Researcher: The target is a bacterial DUF4926 domain-containing protein, possibly just one domain of it: MEKTKKIEEIEEFDKVLLKTGEIAYVVEIYGGGEAFEADIDKPNGKIETDMIWPKDIDKVFKKSKIN

The starting binder is a nanobody: EVQLVESGGGVVQPGGSLRLSCAASGFTIRNAFLYWYRQAAGIERELIASISSRGNTWYVDSVKGRFTISRDNSENTMYLQMNSLRAEDTGLYYCARRRDSEARRYLGSRLGFLYWGQGTLVTVSS

Backbone model:
């Protein structure tokens, strides 16, 4: 089970769950969190890069710890 | 090889308008995330606008409502419409494209390498 953090805590390369159910990775942060450039995982292993906004994000996952 | 060529800069009075062009070659802009940066003398380059391949846009607060970024995939060209120009908009304007997102992901770097144009000079003076 992956732990989550607040949208205000988003950093580059964070994994997010979009409200569409898609997984995306943040690759750029605009205006300190006004908008994000994200690599969105699509079916068949394809990646679509687009702009997303805080309202599009359902969950922000914490980066994994090394055990 | 990837090239970006800016044009449309010039001298304009405060309150005036200019339209900058960024002609791309060596790649199609259809799937690219594109940017406008500017640089005033003695200051580092500032990201002022970006546009996704789907037409989604972001603007820095200092240009919101005055500048409009757009793209024309058929001409392989990006534009920046600049209205209500102010003295503080004076500077060298660059268009840019990032490296493929996949390469950034594998390298684990927040820095994608940018492909830059040579810049076009905008001077706003009375």
């Amino acid at each position: 089970m992956e732990k989550t953090k607040k949208i205000e805590e988003i950093e580059e390369f964070d994994k997010v769950l979009l409200k569409t159910g898609e997984i995306a990775y943040v690759v750029e942060i605009y205006g300190g969190g006004e908008a994000f450039e994200a690599d969105i995982d699509k079916p068949n292993g394809k990646i679509e890069t687009d702009m997303i906004w805080p309202k599009d994000i359902d969950k922000v996952f914490k980066k994994s710890k090394i055990n | 090889e990837v090239q970006l060529v800016e044009s449309g800069g010039g001298v304009v009075q405060p309150g005036g308008s200019l339209r900058l062009s960024c002609a791309a070659s060596g790649f199609t802009i259809r799937n690219a995330f594109l940017y406008w940066y500017r640089q005033a003398a003695g200051i580092e380059r500032e990201l002022i606008a970006s546009i996704s391949s789907r037409g989604n846009t972001w603007y820095v607060d200092s240009v919101k409502g005055r500048f409009t970024i757009s793209r024309d995939n058929s001409e392989n060209t990006m534009y920046l419409q600049m209205n209500s120009l102010r003295a503080e908009d004076t500077g060298l304007y660059y268009c840019a494209r990032r490296r493929d997102s996949e390469a950034r992901r594998y390298l684990g770097s927040r820095l994608g390498f940018l492909y830059w144009g040579q810049g076009t000079l905008v001077t706003v003076s009375s």

With each chain numbered sequentially, not by an antibody scheme, where do they meet?

Modeller: The structures and binding effects here are all computed, not measured. The site is mostly strands, rich in acidic side chains. From the binder's CDR1 loop, F33 lies against target E37, T49, D50 and M51, while Y35 hydrogen-bonds to E37. CDR2 gathers around target D50, and its W58 rests on target Y30 and M51. CDR3 arginines pair with target E28, E37, D39 and D41.

Researcher: What happens with F33N in CDR1 and T57Y in CDR2?

Modeller: The pair is predicted to be damaging, so the starting design remains the current lead. The mutant cannot be placed reliably on the target. Binder T57 only grazed the surface, so losing the F33 ring to a small polar amide seems the likelier cause.

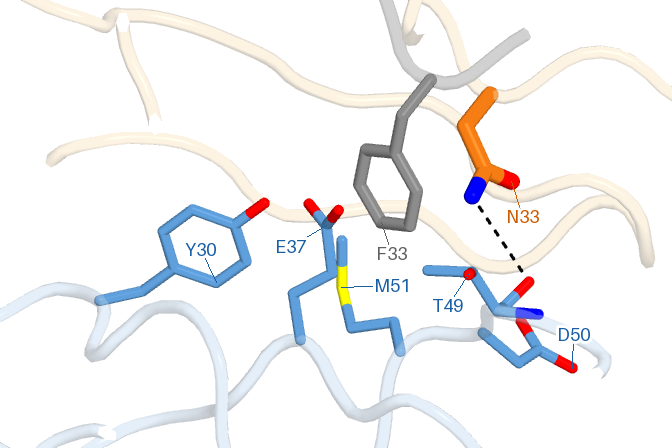
F33N, with the old side chain gray, the new one orange, and target Y30, E37, T49, D50 and M51 blue. The close-ups each come from a single predicted structure, whose polar contacts are dashed; the text goes by what most predictions agree on, which may be fewer bonds.

Researcher: And F33L, with N56R in CDR2?

Modeller: That is predicted to be advantageous, and becomes the current lead. Leucine covers the same residues as phenylalanine. Binder position 56 trades a hydrogen bond to target D50 for a salt bridge with target D56, despite the positive K55 alongside. Binder S53 replaces S52 in bonding to D50, and binder R54 loses its bridge to target E48. Either swap could supply the gain.

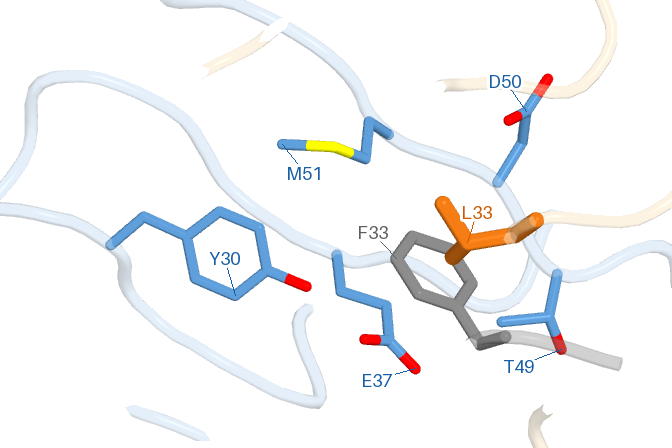
F33L beside target E37, T49, D50 and M51.

Researcher: What about R54K in CDR2 and R98D in CDR3?

Modeller: They are predicted to be damaging and are dropped. Binder position 54 skims target D50 either way. Binder R98, however, formed a salt bridge with target E37 and leaned on T49. Aspartate puts a negative charge beside E37, and that repulsion probably outweighs the new bridges from binder R104 and R110.

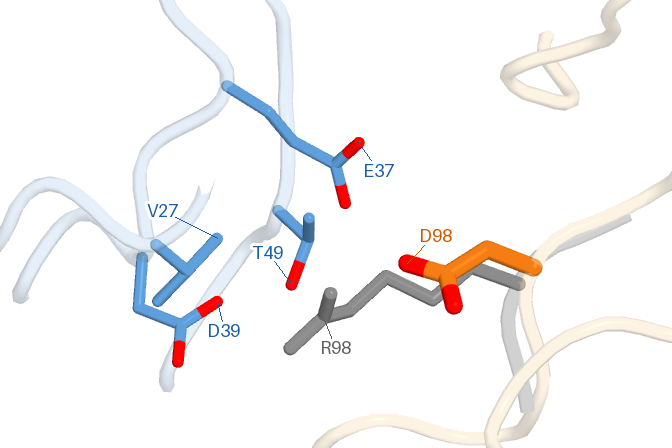
R98D with target V27, E37, D39 and T49.

Researcher: Suppose R98L comes with Y35V in CDR1?

Modeller: This mutant is predicted to be severely damaging, so the current lead stands. Both original side chains engaged target E37, one by charge and one by hydrogen bond, and neither replacement can do so. That may be why no dependable pose emerges.

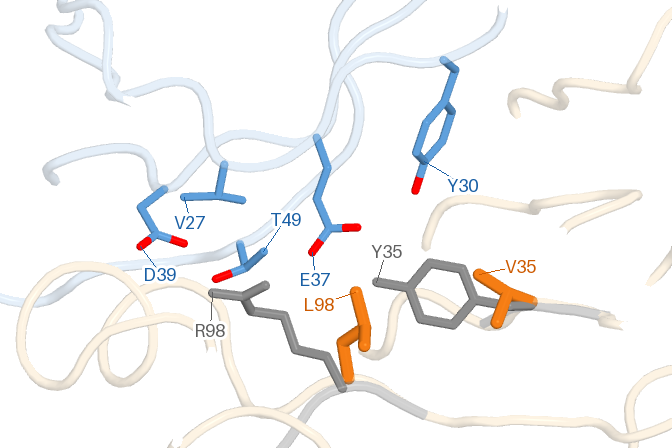
R98L and Y35V laid onto the earlier pose, near target Y30, E37 and T49.

Researcher: How do S53R in CDR2 and R104K in CDR3 fare?

Modeller: Together they are predicted to be advantageous, and both join the current lead. Binder R53 keeps the backbone hydrogen bond to target D50, lies along E48 and D50, and bonds to the backbone of T49. Binder position 104 makes only glancing contact before and after, so arginine's longer reach at 53 is the more plausible explanation.

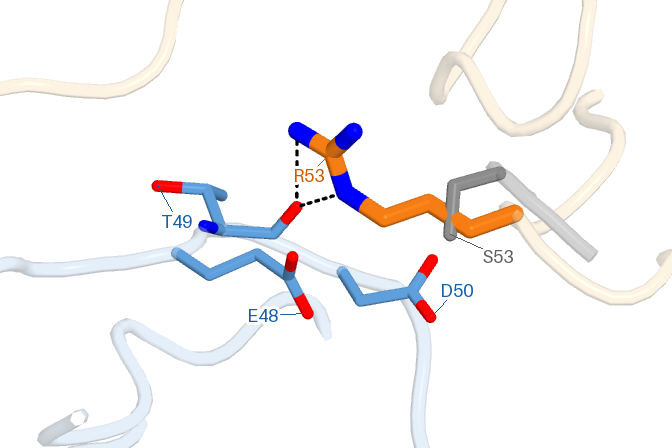
S53R beside target E48, T49 and D50.

Researcher: What if L33F and R53S restore the original residues, with S101T in CDR3?

Modeller: The combination is predicted to be strongly damaging and is discarded. The pose shifts, binder S53 merely brushes target T49, and binder R56 loses its bridge to target D56. Binder F33 adds contact with target E37, while T101 in CDR3 finds no steady partner. The weakened CDR2 contacts may be responsible, although binder S52 and R54 pick up target D50.

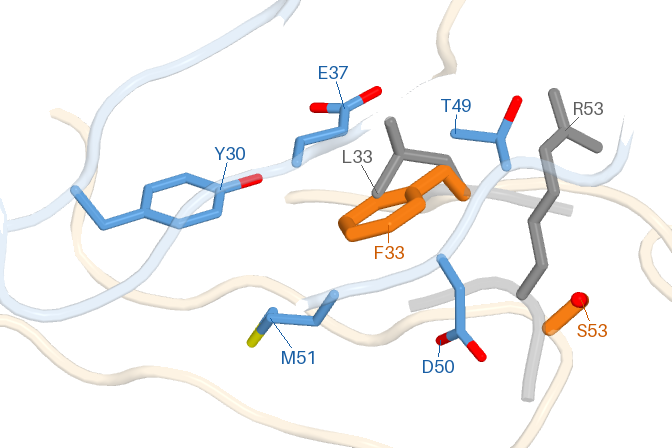
L33F and R53S, with the old binder laid onto the new pose, near target E37, T49, D50 and M51.

Researcher: And I29V in CDR1 with F113T in CDR3?

Modeller: These are predicted to be tolerated, with no real change, and are not adopted. Neither position has a lasting target contact before or after, which fits that indifference.

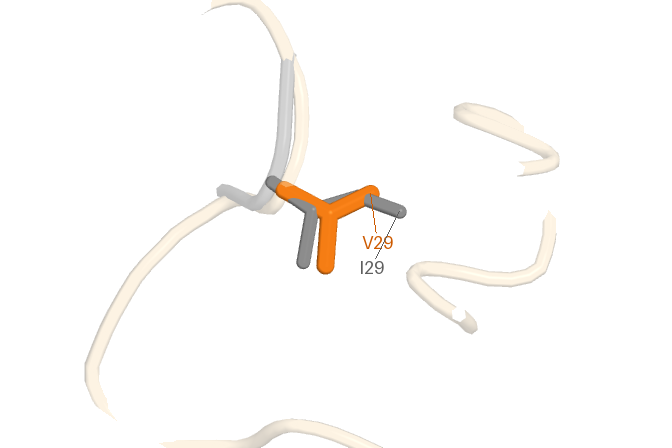
I29V, with no target residue close enough to draw.

Researcher: What does R53S do alongside W58Y, also in CDR2?

Modeller: The effect is predicted to be damaging, and neither is kept. Binder Y58 still covers target Y30, A35 and M51, but its hydrogen bond goes to the G31 backbone instead of E34. Binder S53 bonds to target D50 but cannot reach E48 or T49. The cost could come from either swap.

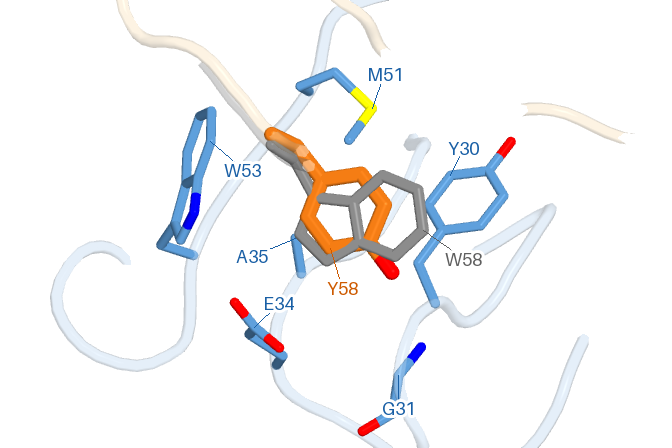
W58Y among target Y30, G31, E34, A35 and M51.

Researcher: How about L107G and G108N in CDR3?

Modeller: That mutant is predicted to be tolerated, about level with the current lead, which stays. Binder position 107 only grazes target F13 as either residue, and 108 has no consistent contact, so there seems little to lose.

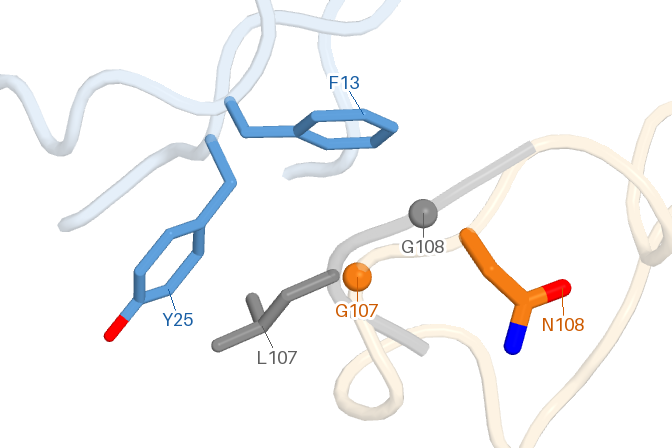
L107G and G108N near target F13 and Y25.

Researcher: And T57S in CDR2 with R105K in CDR3?

Modeller: The pair is predicted to be tolerated, without a gain to carry forward. Binder position 57 still skims target W53. Lysine at binder position 105 stays against target Y25 but loses the salt bridge to D41, suggesting that this bridge is dispensable.

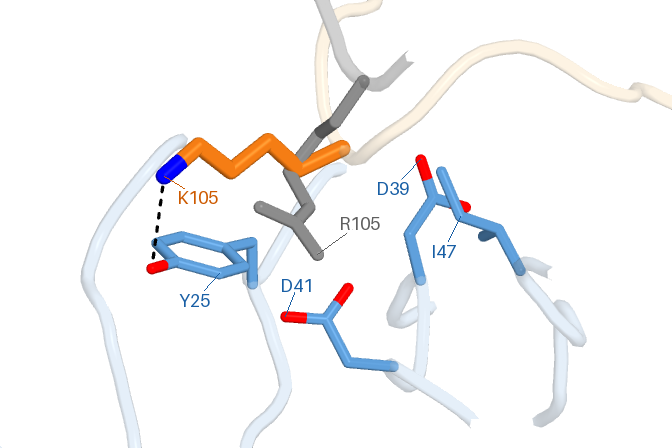
R105K with target Y25, D39, D41 and I47.

Researcher: What comes of L33Y and R56K?

Modeller: They are predicted to be tolerated, leaving the current lead in place. In a shifted pose, binder Y33 hydrogen-bonds to target Y30, and binder K56 pairs with target D50 instead of D56. Binder R53 lets go of target E48 and the T49 backbone, while binder R54 takes up E48. The gains and losses appear to cancel.

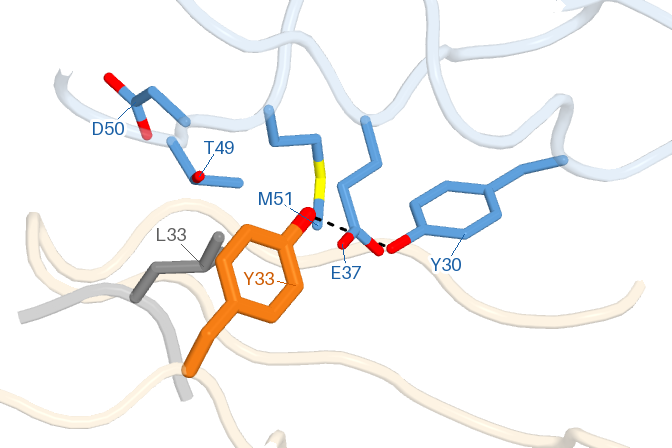
L33Y beside target Y30, E37, T49, D50 and M51.

Researcher: What about just R53S and S101T?

Modeller: This pair is predicted to be damaging and is set aside. Binder T101 makes only faint contact with target D39, I47 and T49. Binder S53 holds target D50 but gives up arginine's packing and its bond to the T49 backbone. With the earlier mutants, that points to R53 mattering, though it never changes alone.

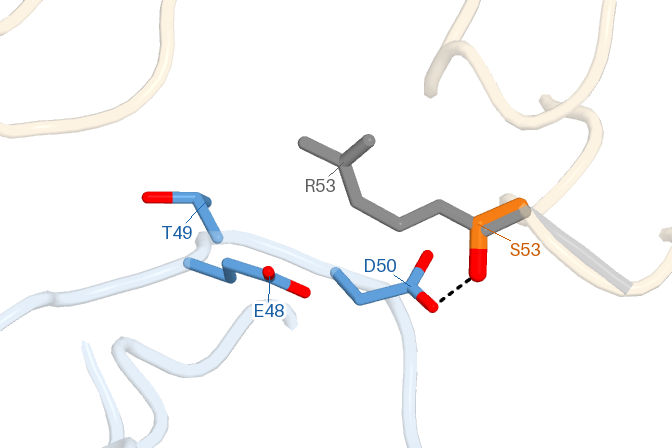
R53S beside target E48, T49 and D50.

Researcher: And D100M with R110N, both in CDR3?

Modeller: These swaps are predicted to be damaging, so neither stays. Binder D100 hydrogen-bonded to the backbone of target T49, and binder R110 lightly touched target D39. Neither replacement keeps a steady contact. The lost bond may explain it, even though binder K104 gains a hold on target V27.

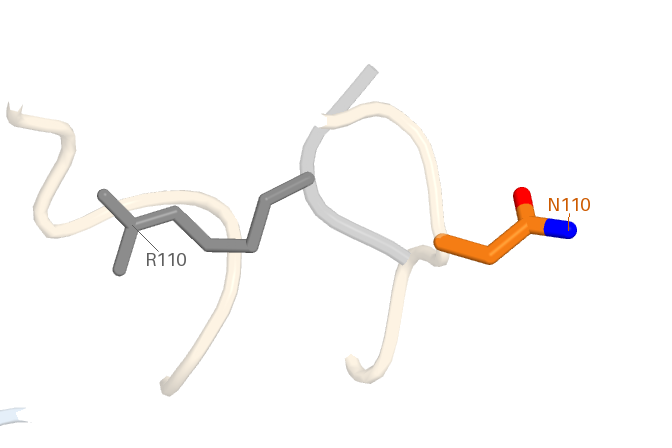
R110N, with the old binder laid onto the new pose and no target residue close enough to draw.

Researcher: What happens with R54E in CDR2, plus S101I and A103G in CDR3?

Modeller: The trio is predicted to be advantageous and becomes the current lead. Binder I101 settles against target I47, which serine only brushed, and this meeting of hydrophobic side chains is a plausible source of the gain. Binder position 54 stays off the target and 103 stays marginal, so the contacts do not explain any contribution from them.

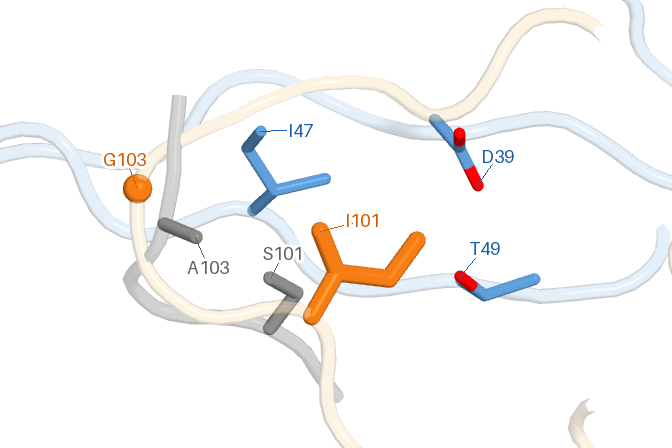
S101I and A103G near target D39, I47 and T49.

Researcher: How does that design respond to R53S and R56N?

Modeller: The double reversion is predicted to be severely damaging and is rejected. Binder S53 keeps only target D50 as a partner. Binder N56 still rests on target W53 but has no charge to pair with D56. Binder R110 also moves from target D39 to E28. This acidic surface seems to favor long, positive side chains at 53 and 56.

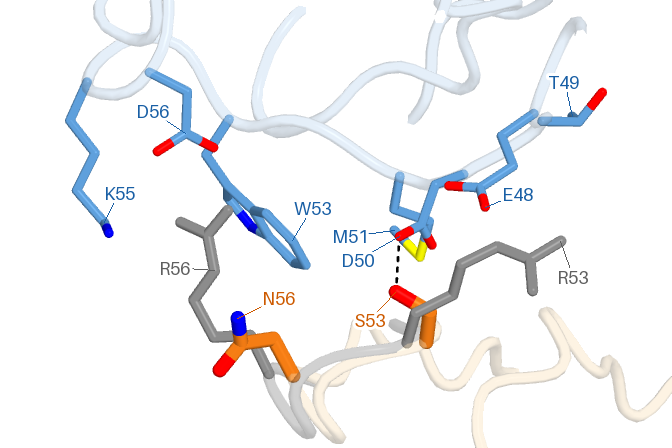
R53S and R56N with target E48, D50, W53 and D56.

Researcher: What about Y35R in CDR1 and S50R in CDR2?

Modeller: They are predicted to be highly damaging, and the current lead holds. Both arginines form salt bridges with target E37, replacing the tyrosine's hydrogen bond. But binder L33 comes away from target D50 and M51, and binder R98 from target T49. Crowding is a reasonable inference: matching charge may not repay disturbed packing.

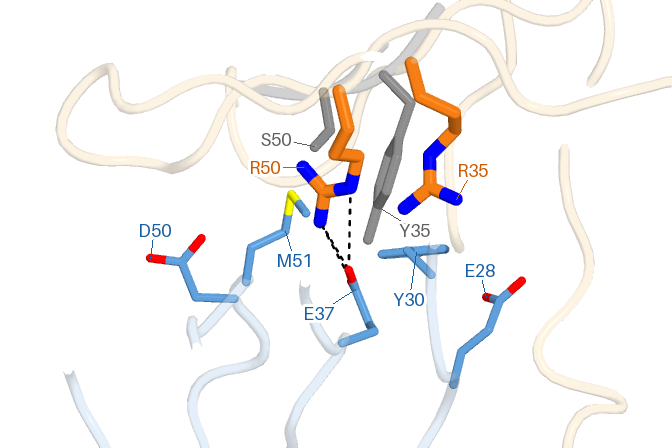
S50R and Y35R among target Y30, E37, D50 and M51.

Researcher: And L33I with R56S?

Modeller: That mutant is predicted to be strongly damaging and goes no further. Binder I33 touches target D50 but loses T49 and M51, perhaps because isoleucine branches closer to the backbone than leucine. Binder S56 retains target W53 without the bridge to D56. The two effects cannot be separated.

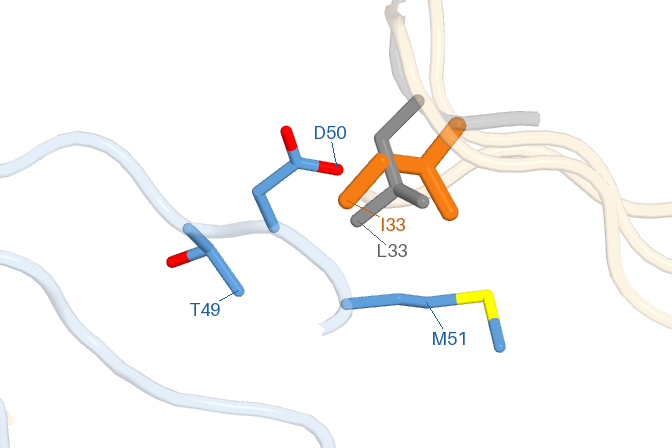
L33I beside target T49, D50 and M51.

Researcher: What if R53S and R56N come with R98N?

Modeller: Together they are predicted to be severely damaging, and none is retained. The CDR2 contacts with target E48, T49 and D56 disappear again. Binder N98 also only grazes target E37 and T49, losing the salt bridge. The CDR2 pair is already very costly in the predictions, so the share due to R98N is unclear.

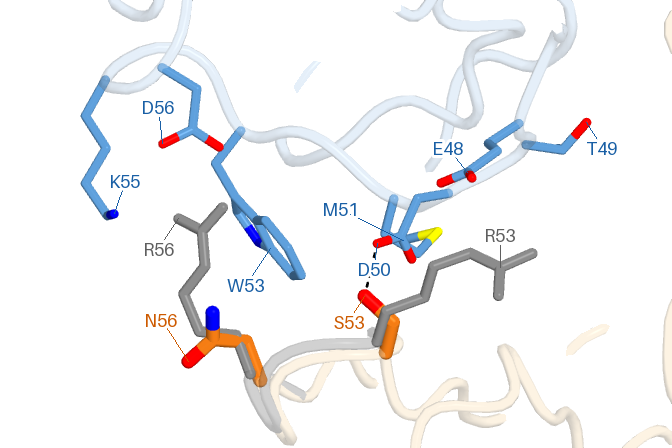
R53S and R56N near target E48, T49, D50, W53 and D56.

Researcher: How about W58M in CDR2, with R105Y and L107I in CDR3?

Modeller: The set is predicted to be damaging, so the current lead stays. Binder M58 keeps target Y30 and M51 but loses A35 and the hydrogen bond to E34. Binder Y105 keeps target Y25 but loses I47 and D41, and binder I107 leaves target F13. These scattered losses probably outweigh a new bridge from binder R53 to target E48.

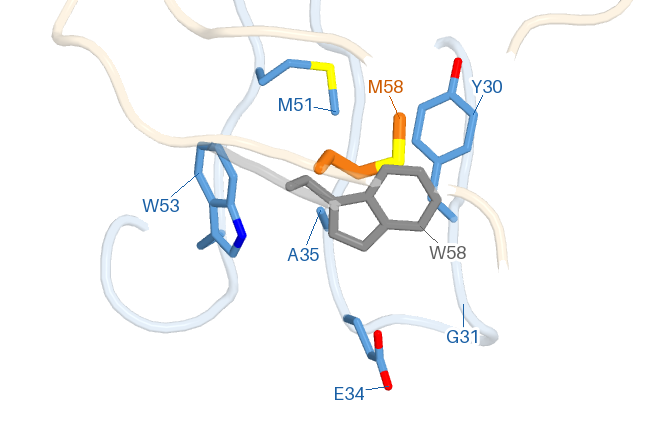
W58M among target Y30, E34, A35 and M51.

Researcher: Which design comes out best overall?

Modeller: The one carrying F33L, S53R, R54E, N56R, S101I, A103G and R104K. It is predicted to be far better than the start, with a confidently modelled interface: EVQLVESGGGVVQPGGSLRLSCAASGFTIRNALLYWYRQAAGIERELIASISREGRTWYVDSVKGRFTISRDNSENTMYLQMNSLRAEDTGLYYCARRRDIEGKRYLGSRLGFLYWGQGTLVTVSS

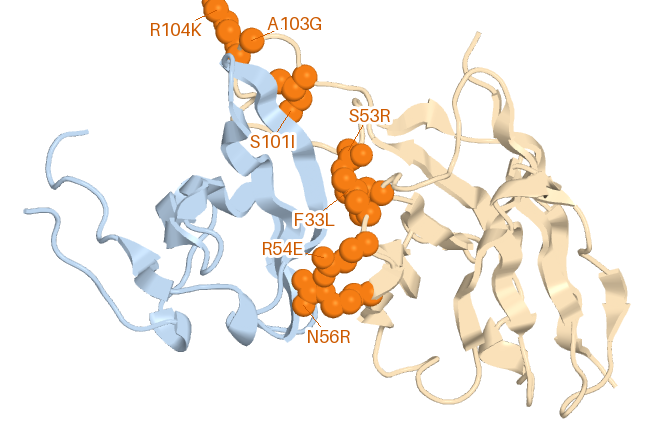
The final complex, with the target pale blue, the binder pale orange and side chains that differ from the start as orange spheres.

Researcher: So what does this target want from a binder?

Modeller: The predictions favor long, positive side chains where they have room: binder R53 along target E48, T49 and D50, binder R56 by target W53 and D56, and binder R98 and R110 around target E37 and D39. They also favor close packing, with binder L33 over target T49, D50 and M51, binder W58 on target Y30, A35 and M51, and binder I101 against target I47. Binder Y35 supplies a hydrogen bond to target E37. Tyrosine at 33 with lysine at 56 is a tolerated alternative, as is lysine at 105.

On the binder, they argue against short side chains at 53 and 56, an acid at 98, stripping the polar groups from 35 and 98 together, and putting arginines at both 35 and 50. Because every mutant combines swaps, each preference remains an inference.